This is about binding the tyrosine-protein kinase HCK-like from Saccoglossus kowalevskii, possibly a single domain of it: GRLPVRWMAPESILDGVYTNKSDVWSCGIVLWEIETLGGVPYNAMSTQEVIESVQHGYRMPRPDKCHQDMFSAMELCWADNPERRPTFQKLTKILQVILDGDK
The starting nanobody, numbered straight along the chain as shown: QVQLQESGGGLVQAGGSLRLSCAASGRGVRNFALGWFRQAPGKEREFVAAISSSGRRTNYADSVKGRFTISRDNAKNTVYLQMNSLKPEDTAVYYCAAGFDYDTPEAFVYWGQGTQVTVSS

Folding the sequences together gives this model.
């Protein structure tokens, strides 16, 4: 079947490992989609290019209209080491700080 | 985004004291935790201390507990690091940082340019 590679953490692609931390990675991709109003992650790249590039540290750049705070939150979700990614509880706090700063 | 400017670094003898200051500015800065990290030559940057946005909670690295005190003045958007009983191993460039959570060093995402602290024996 078809795997949603563009939303998957590297450890999920490579080793089939799915955890709360791999879900946090995917949440970062969803945040990117929101900030691009439904953009396709890694749009200019083939699936194989995505697999290879992300393993070697490639990450999508900040979207044009995305505030730096939100992009920083995405980058935290995309840490190569899953242990350095925030938990969902921490991510919720991070997003709340960003939203409060908008007021 | 948050901008950070450190001051107060310098040369001090072992056993002495030094107070670092960091002026924070930018949209939403009051909602950020503020903190200090340091980097000695040839070493990775390490966490020193952080304080919550309200100023009510603090976090310290074990190596500085009892010697360093972090505080903040939210009216001035300034964070301070009072460093007492300084040791040569405290020699480093000290960076002010802003983050999403005082208790999560990995969530510090804005950084100052750093200020040199040198402790001579």
């Amino acid at each position: 079947g078809r795997l949603p590679v563009r939303w998957m953490a590297p450890e999920s692609i490579l080793d089939g490992v799915y955890t709360n931390k791999s879900d946090v990675w995917s949440c970062g991709i969803v945040l990117w989609e929101i900030e691009t109003l439904g953009g396709v992650p890694y749009n200019a790249m083939s699936t194989q290019e995505v697999i290879e590039s992300v393993q070697h540290g490639y990450r999508m750049p900040r979207p044009d209209k995305c505030h730096q705070d939100m992009f920083s939150a995405m980058e935290l979700c995309w840490a190569d080491n899953p242990e350095r990614r925030p938990t969902f509880q921490k991510l919720t706090k991070i997003l709340q700080v960003i939203l409060d700063g908008d007021k | 985004q948050v901008q950070l400017q450190e001051s107060g670094g310098g040369l001090v003898q072992a056993g002495g004291s030094l107070r670092l200051s960091c002026a924070a500015s930018g949209r939403g800065v009051r909602n950020f935790a503020l903190g200090w990290f340091r980097q000695a030559p040839g070493k990775e940057r390490e966490f020193v201390a952080a304080i919550s946005s309200s100023g009510r909670r603090t976090n310290y690295a074990d190596s500085v507990k009892g010697r360093f005190t972090i505080s903040r003045d939210n009216a001035k958007n300034t964070v301070y690091l009072q460093m007492n009983s300084l040791k040569p191993e405290d020699t480093a460039v000290y960076y002010c940082a802003a983050g999403f959570d005082y208790d999560t060093p990995e969530a510090f995402v804005y950084w100052g340019q750093g200020t040199q602290v040198t402790v001579s024996s």
All structures and outcomes here are computed rather than measured, and no experiment has yet tested any of these effects.

Q: I'm working through a set of candidates and would value your view. The first carries two CDR3 mutations, D103->Q and E106->Q. In the starting design, D103 lightly contacts the target's K90, and E106 has slight contact with the target's L76 and R84. Does the pair make the binder stick better?

A: No, it is predicted to make binding worse. The model finds no dependable pose, so there are no new contacts to read. Both mutations remove a negative charge near basic target residues, which may be the cost, though the pair cannot be split. The starting design stays the working design.

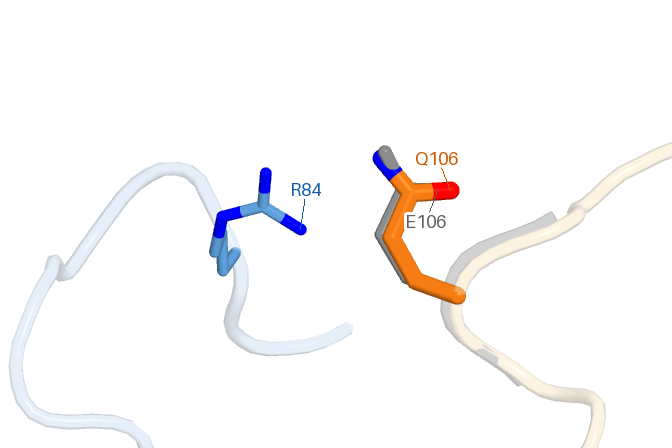
E106->Q beside the target's R84, with the old side chain in gray, the new one in orange and the target in blue. The close-ups each come from a single predicted structure, whose polar contacts are dashed; a bond that most other predictions lack is treated as absent in the text.

Q: Summarise the binding consequence of F32->I in CDR1 with T104->Q and Y110->F in CDR3. F32 lightly touches the target's D69 and V97, T104 hydrogen-bonds to K90, and Y110 lies against Q68 and D69 while its side chain hydrogen-bonds to D69 and its backbone.

A: Much reduced binding, by prediction, with no reliable placement on the target. Phenylalanine lacks tyrosine's hydroxyl, so F110 cannot make the side-chain hydrogen bonds at D69. That may contribute, but three mutations came together and none can be singled out. The working design is unchanged.

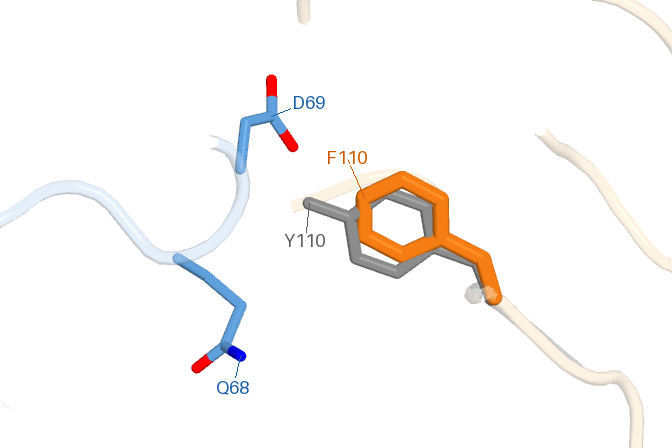
Y110->F near the target's Q68 and D69, with the variant laid onto the earlier design's pose.

Q: Is R57->E in CDR2, together with E106->Y in CDR3, an upgrade over the working design? R57 has no lasting contact with the target, while E106 only grazes L76 and R84.

A: Yes, a large upgrade by prediction. Y106 now rests against the target's R84, R85 and P86, and its side chain hydrogen-bonds to the backbone of R85. E57 still has no steady contact. A broad aromatic ring with a hydroxyl plausibly offers this loop more than a small acid does, although the contacts do not rule out a share for E57. Both mutations carry forward.

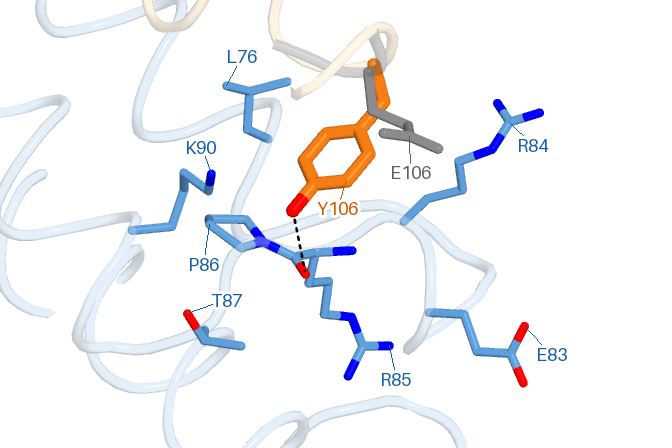
E106->Y among the target's R84, R85 and P86, with L76, E83, T87 and K90 nearby.

Q: Does the single mutation N31->V, in CDR1, make the binder stick better? N31 sits against the target's D100, and its side chain hydrogen-bonds to that residue's backbone.

A: Yes, it is predicted to improve binding. V31 gives up the hydrogen bond but lies against V97, D100 and G101. The likely gain is nonpolar contact with V97, outweighing the lost polar one. As the only change, it earns the credit, and V31 joins the working design.

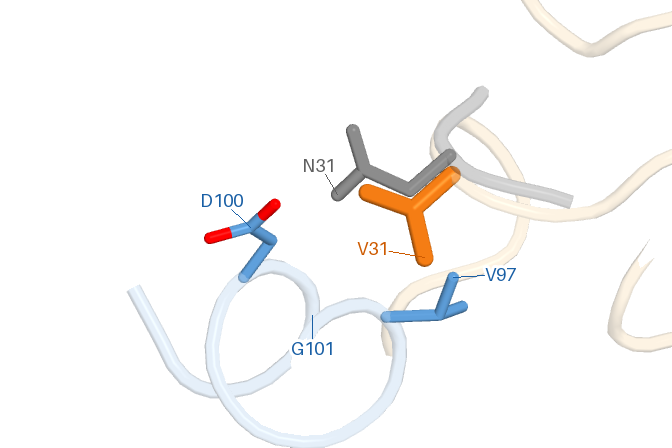
N31->V beside the target's V97, D100 and G101.

Q: What is the binding consequence of three CDR3 mutations, T104->S, Y106->V and V109->I? T104 hydrogen-bonds to the target's K90 and packs against it, Y106 covers R84, R85 and P86, and V109 nestles against S72 and L76.

A: Far weaker binding is predicted, and the model cannot settle the binder on the target. Valine has neither the ring nor the hydroxyl of Y106, a plausible loss, but the other two mutations may matter as much. The working design stands.

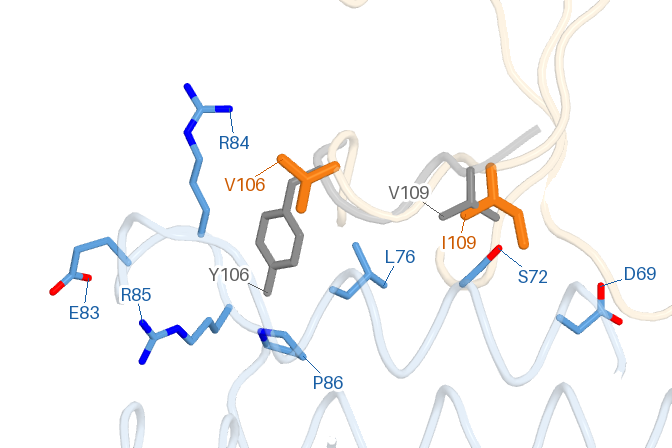
Y106->V and V109->I, with the target's D69, S72, L76, E83, R84, R85 and P86.

Q: Is the candidate with F32->I in CDR1 and T104->R and A107->G in CDR3 an upgrade? F32 brushes the target's D69, T104 bonds to and packs on K90, and A107 lightly touches L76.

A: No, it is predicted to be a steep downgrade. The binder adopts a different pose, in which I32 skims L76, G107 skims K90 and R104 holds nothing steadily. Putting a positive arginine where threonine met the positive K90 may cause repulsion, but the trio hides each mutation's share. Nothing is kept.

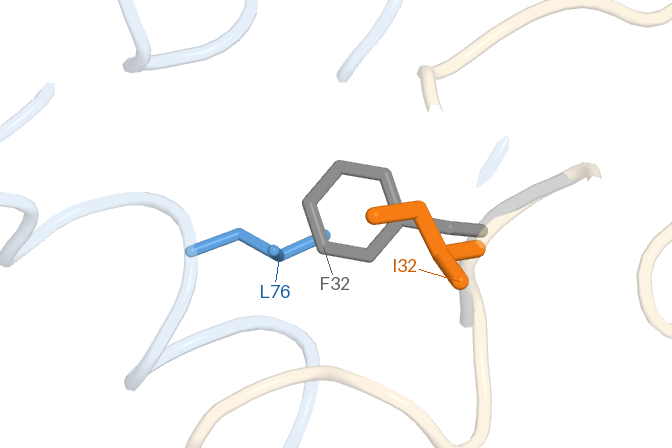
F32->I near the target's L76, with the old binder laid onto the new pose.

Q: Would V31->I in CDR1 plus D103->L in CDR3 help the binder hold on? V31 lies against the target's V97, D100 and G101, and D103 now forms a salt bridge with K90.

A: No, binding is predicted to become much worse, with no trustworthy pose. Leucine has no charge, so it cannot replace the salt bridge to K90, which is a likely part of the loss. Isoleucine is close to valine in character, but its effect is not isolated. The working design keeps V31 and D103.

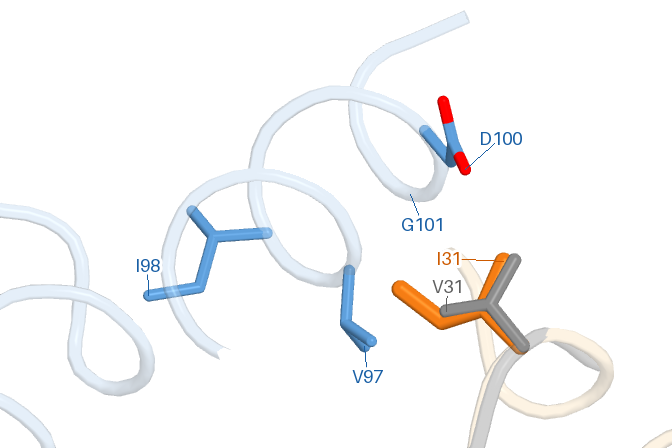
V31->I near the target's V97, I98, D100 and G101, with the variant laid onto the earlier design's pose.

Q: Summarise the effect of R30->S in CDR1 with Y106->D in CDR3. R30 makes faint contact with the target's D100 and K103, and Y106 packs on R84, R85 and P86.

A: Reduced binding, the model predicts. D106 forms a salt bridge with R84 but loses the tyrosine's contact with R85 and P86, and S30 reaches nothing steadily. One charge pair may not repay the lost aromatic surface, though R30->S could also contribute. The working design remains as it was.

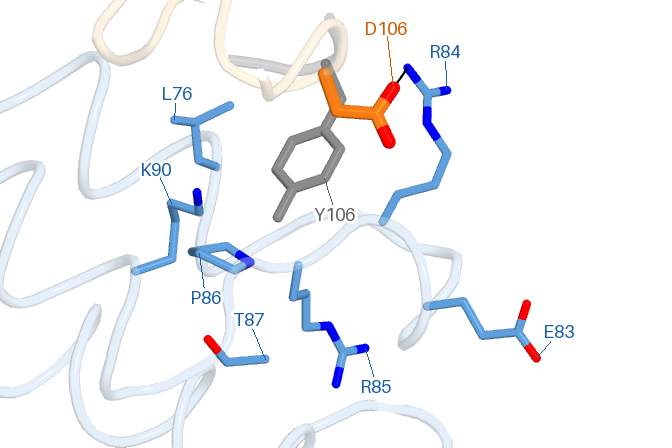
Y106->D near the target's R84, R85 and P86, with L76, E83, T87 and K90 also drawn.

Q: Is F32->S in CDR1, combined with T104->L and V109->M in CDR3, a step up from the working design? F32 lightly meets the target's D69, T104 bonds to and packs on K90, and V109 sits on S72 and L76.

A: No, a large step down is predicted, and no pose can be relied on. Leucine cannot make a side-chain hydrogen bond to K90, and serine lacks the phenyl ring at position 32. Either could hurt, as could methionine at 109, and the trio does not say which. All three are dropped.

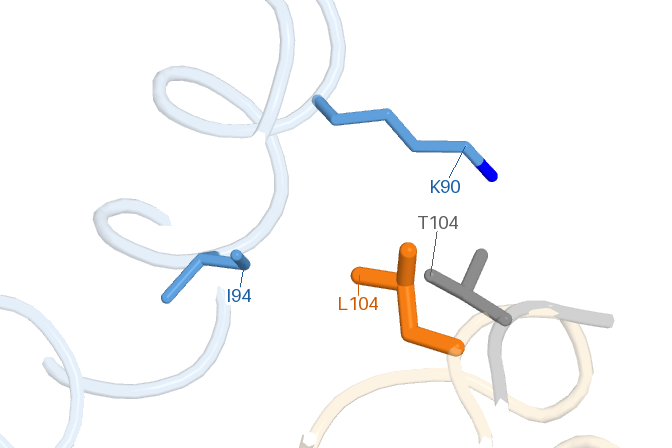
T104->L near the target's K90 and I94.

Q: Does the binder grip better with R27->K in CDR1 and Y106->V and V109->Y in CDR3? R27 hydrogen-bonds to and packs on the target's H67 and pairs with D102 in a salt bridge. Y106 covers R84, R85 and P86, and V109 touches S72 and L76.

A: No, the prediction is much worse binding, without a settled pose. Lysine keeps the positive charge at 27, so charge alone does not explain the result. Tyrosine is far bulkier than valine at 109 and may not fit, but the three effects are entangled. The working design is retained.

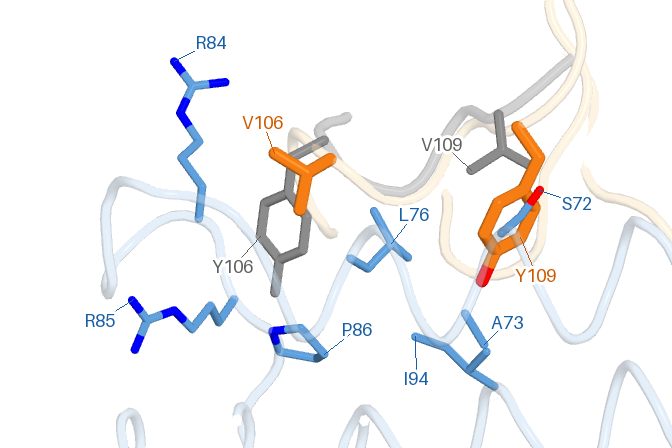
Y106->V and V109->Y near the target's S72, A73, L76, R84, R85, P86 and I94, with the variant laid onto the earlier design's pose.

Q: What does T104->V in CDR3 do on its own? T104 hydrogen-bonds to the target's K90 and also packs on it.

A: It reduces binding, according to the prediction. V104 still packs on K90 but no longer hydrogen-bonds to it. Valine is similar in size to threonine but has no hydroxyl, so the missing polar contact is the likely reason. With nothing else changed, the loss belongs to this mutation, and T104 stays.

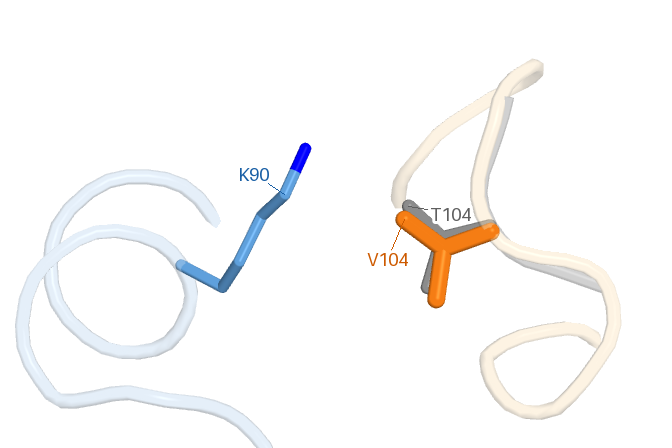
T104->V beside the target's K90.

Q: Is R27->Q in CDR1 with Y110->N in CDR3 an upgrade? R27 bonds to and packs on the target's H67 and forms a salt bridge with D102. Y110 packs on Q68, and its side chain hydrogen-bonds to D69 and its backbone.

A: No, it is a predicted downgrade. Q27 only skims G101 and N110 only skims D69, although the unchanged F32 gains contact with V97. Glutamine has no charge to pair with D102, and asparagine has no ring, so both anchors probably weaken. Their shares cannot be separated, and the working design is unchanged.

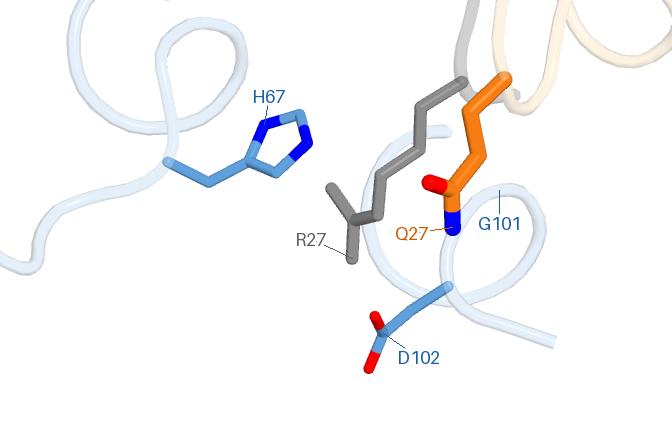
R27->Q near the target's H67, G101 and D102.

Q: How does L34->M, in CDR1, affect binding? L34 has no steady contact with the target.

A: Binding is predicted to stay roughly where it was. M34 also makes no steady contact, and swapping one nonpolar side chain for another away from the interface plausibly changes little. The mutation is not carried forward.

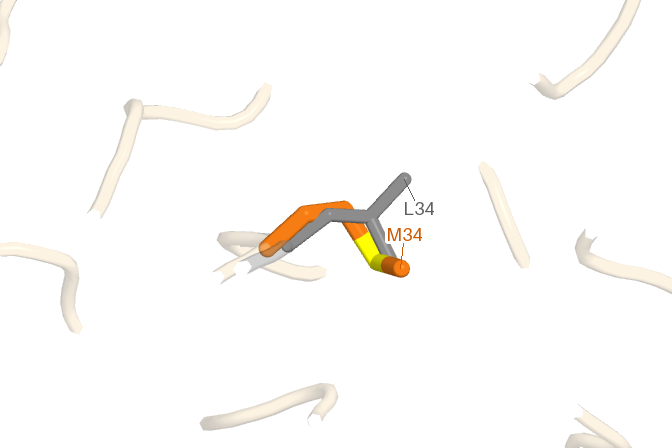
L34->M, with no target residue close enough to be drawn.

Q: Is the trio of V31->Y in CDR1, S52->D in CDR2 and A107->F in CDR3 better than the working design? V31 packs on the target's V97, D100 and G101, S52 has no lasting contact, and A107 just reaches L76.

A: Yes, it is a predicted upgrade. F107 spreads over L76, P86, K90 and I94. Y31 keeps D100 and G101 but leaves V97, which F32 now covers. There are costs: T104 loses its hydrogen bond to K90, and Y106 keeps R84 but lets go of R85 and P86. The large aromatic surface of F107 may well repay them, though the trio cannot prove it. All three mutations join the working design.

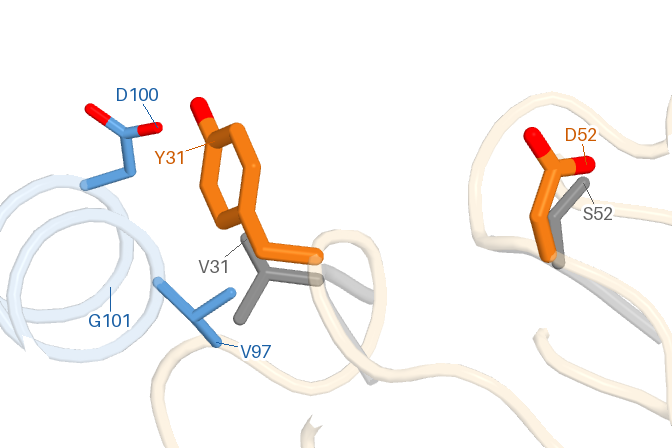
V31->Y and S52->D, with the target's V97, D100 and G101.

Q: Does F32->E in CDR1, with Y106->W and Y110->K in CDR3, strengthen the hold? F32 packs on the target's D69 and V97, and Y106 on R84. Y110 packs on Q68, with side-chain hydrogen bonds to D69 and its backbone.

A: No, binding is predicted to be far worse. The pose shifts: E32 forms salt bridges with K90 and K93, but W106 holds nothing steadily and K110 merely grazes G101. Q1 also leaves Q68, and R27 leaves H67. The new charge pairs apparently do not make up for the displaced contacts, whichever mutation started the shift. The working design holds.

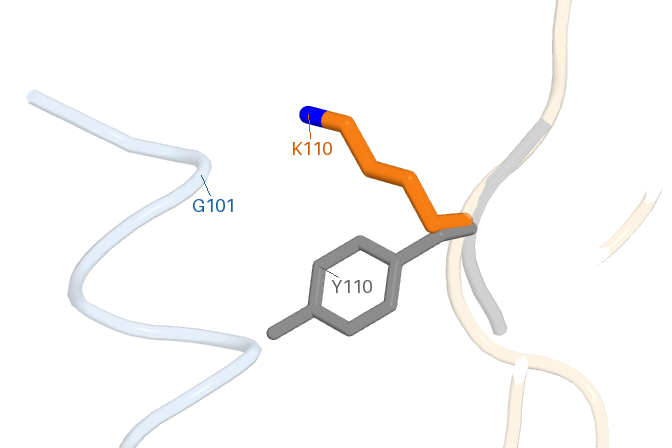
Y110->K near the target's G101, with the old binder laid onto the new pose.

Q: Summarise the consequence of G28->K in CDR1 with F107->L in CDR3. G28 lightly touches the target's G101, while F107 covers L76, P86, K90 and I94.

A: Much reduced binding is predicted. K28 packs on G101 and D102 and forms a salt bridge with D102, but R27 loses its own salt bridge there and its packing on H67. L107 keeps L76, K90 and I94 but not P86. T104 regains its bond to K90, and Y106 its contacts with R85. Two basic residues competing for D102 and a lost aromatic ring are plausible causes, yet the contacts do not fully explain so large a drop. Neither mutation is kept.

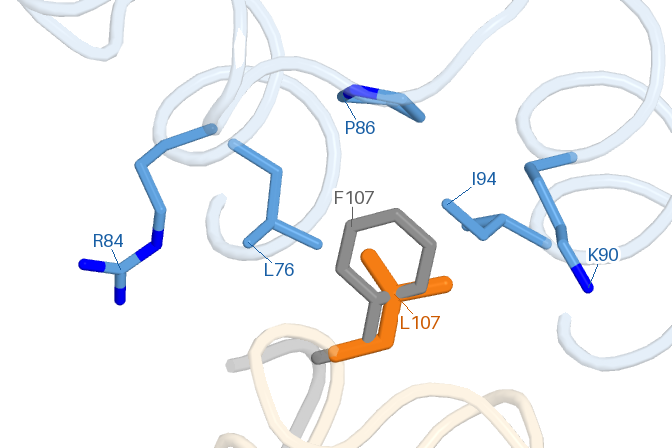
F107->L among the target's L76, R84, P86, K90 and I94.

Q: Is D103->G with Y106->V, both in CDR3, an upgrade? In the current working design D103 has no steady target contact, and Y106 packs on R84.

A: No, it is a predicted downgrade, and a large one, with no pose the model can stand behind. Valine offers R84 less surface than tyrosine, and glycine may loosen the loop. Either could matter, and the pair leaves that open.

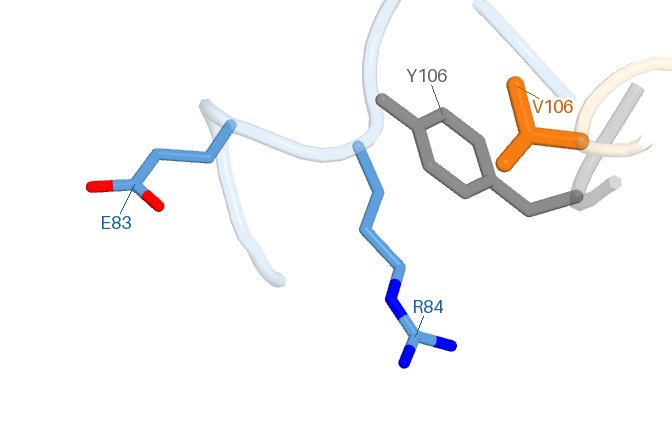
Y106->V near the target's E83 and R84, with the variant laid onto the earlier design's pose.

Q: Which design comes out best overall?

A: The best is the one carrying N31->Y, S52->D, R57->E, E106->Y and A107->F, predicted to be far better than the start: QVQLQESGGGLVQAGGSLRLSCAASGRGVRYFALGWFRQAPGKEREFVAAIDSSGRETNYADSVKGRFTISRDNAKNTVYLQMNSLKPEDTAVYYCAAGFDYDTPYFFVYWGQGTQVTVSS

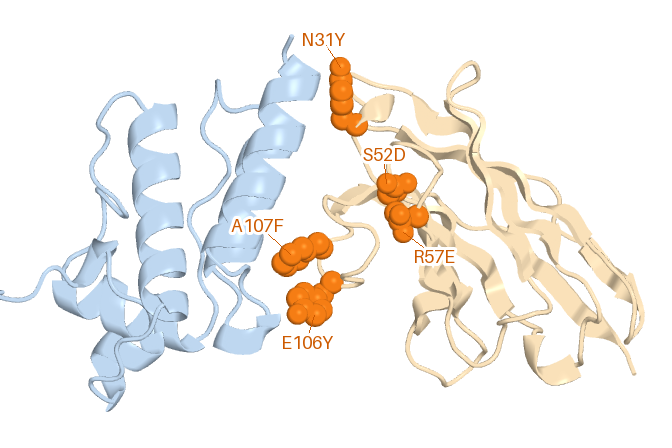
The whole final complex, with the target in pale blue, the binder in pale orange and the side chains that differ from the start as orange spheres.

Q: So what does this target want from a binder?

A: The predictions favor a largely nonpolar CDR3 core ringed by polar and charged anchors. F100 sits on the target's S72, L76, I94, V97 and I98, and V109 on S72 and L76. F100 was never varied, and every replacement of V109 came in a failing group, so keeping both is the cautious choice. An aromatic at 107 looks useful beside L76, P86, K90 and I94, and tyrosine at 106 suits R84; valine, aspartate and tryptophan at 106 all appear in losing candidates.

Around that core, D101 pairs with K90 and K93, R27 with D102, and Y110 bonds to D69. Changes at 27 and 110 always accompany losses, though never alone. At 31, valine clearly beats asparagine, and tyrosine works within a winning trio. F32 is best left aromatic, since isoleucine, serine and glutamate all fall in losing groups. T104 is safer than valine when tested alone, even though its bond to K90 is absent from the final design.

What to avoid is trading broad contact for a single new charge pair, or changing several contact residues at once. E57 and D52 touch nothing steadily, so their value remains open.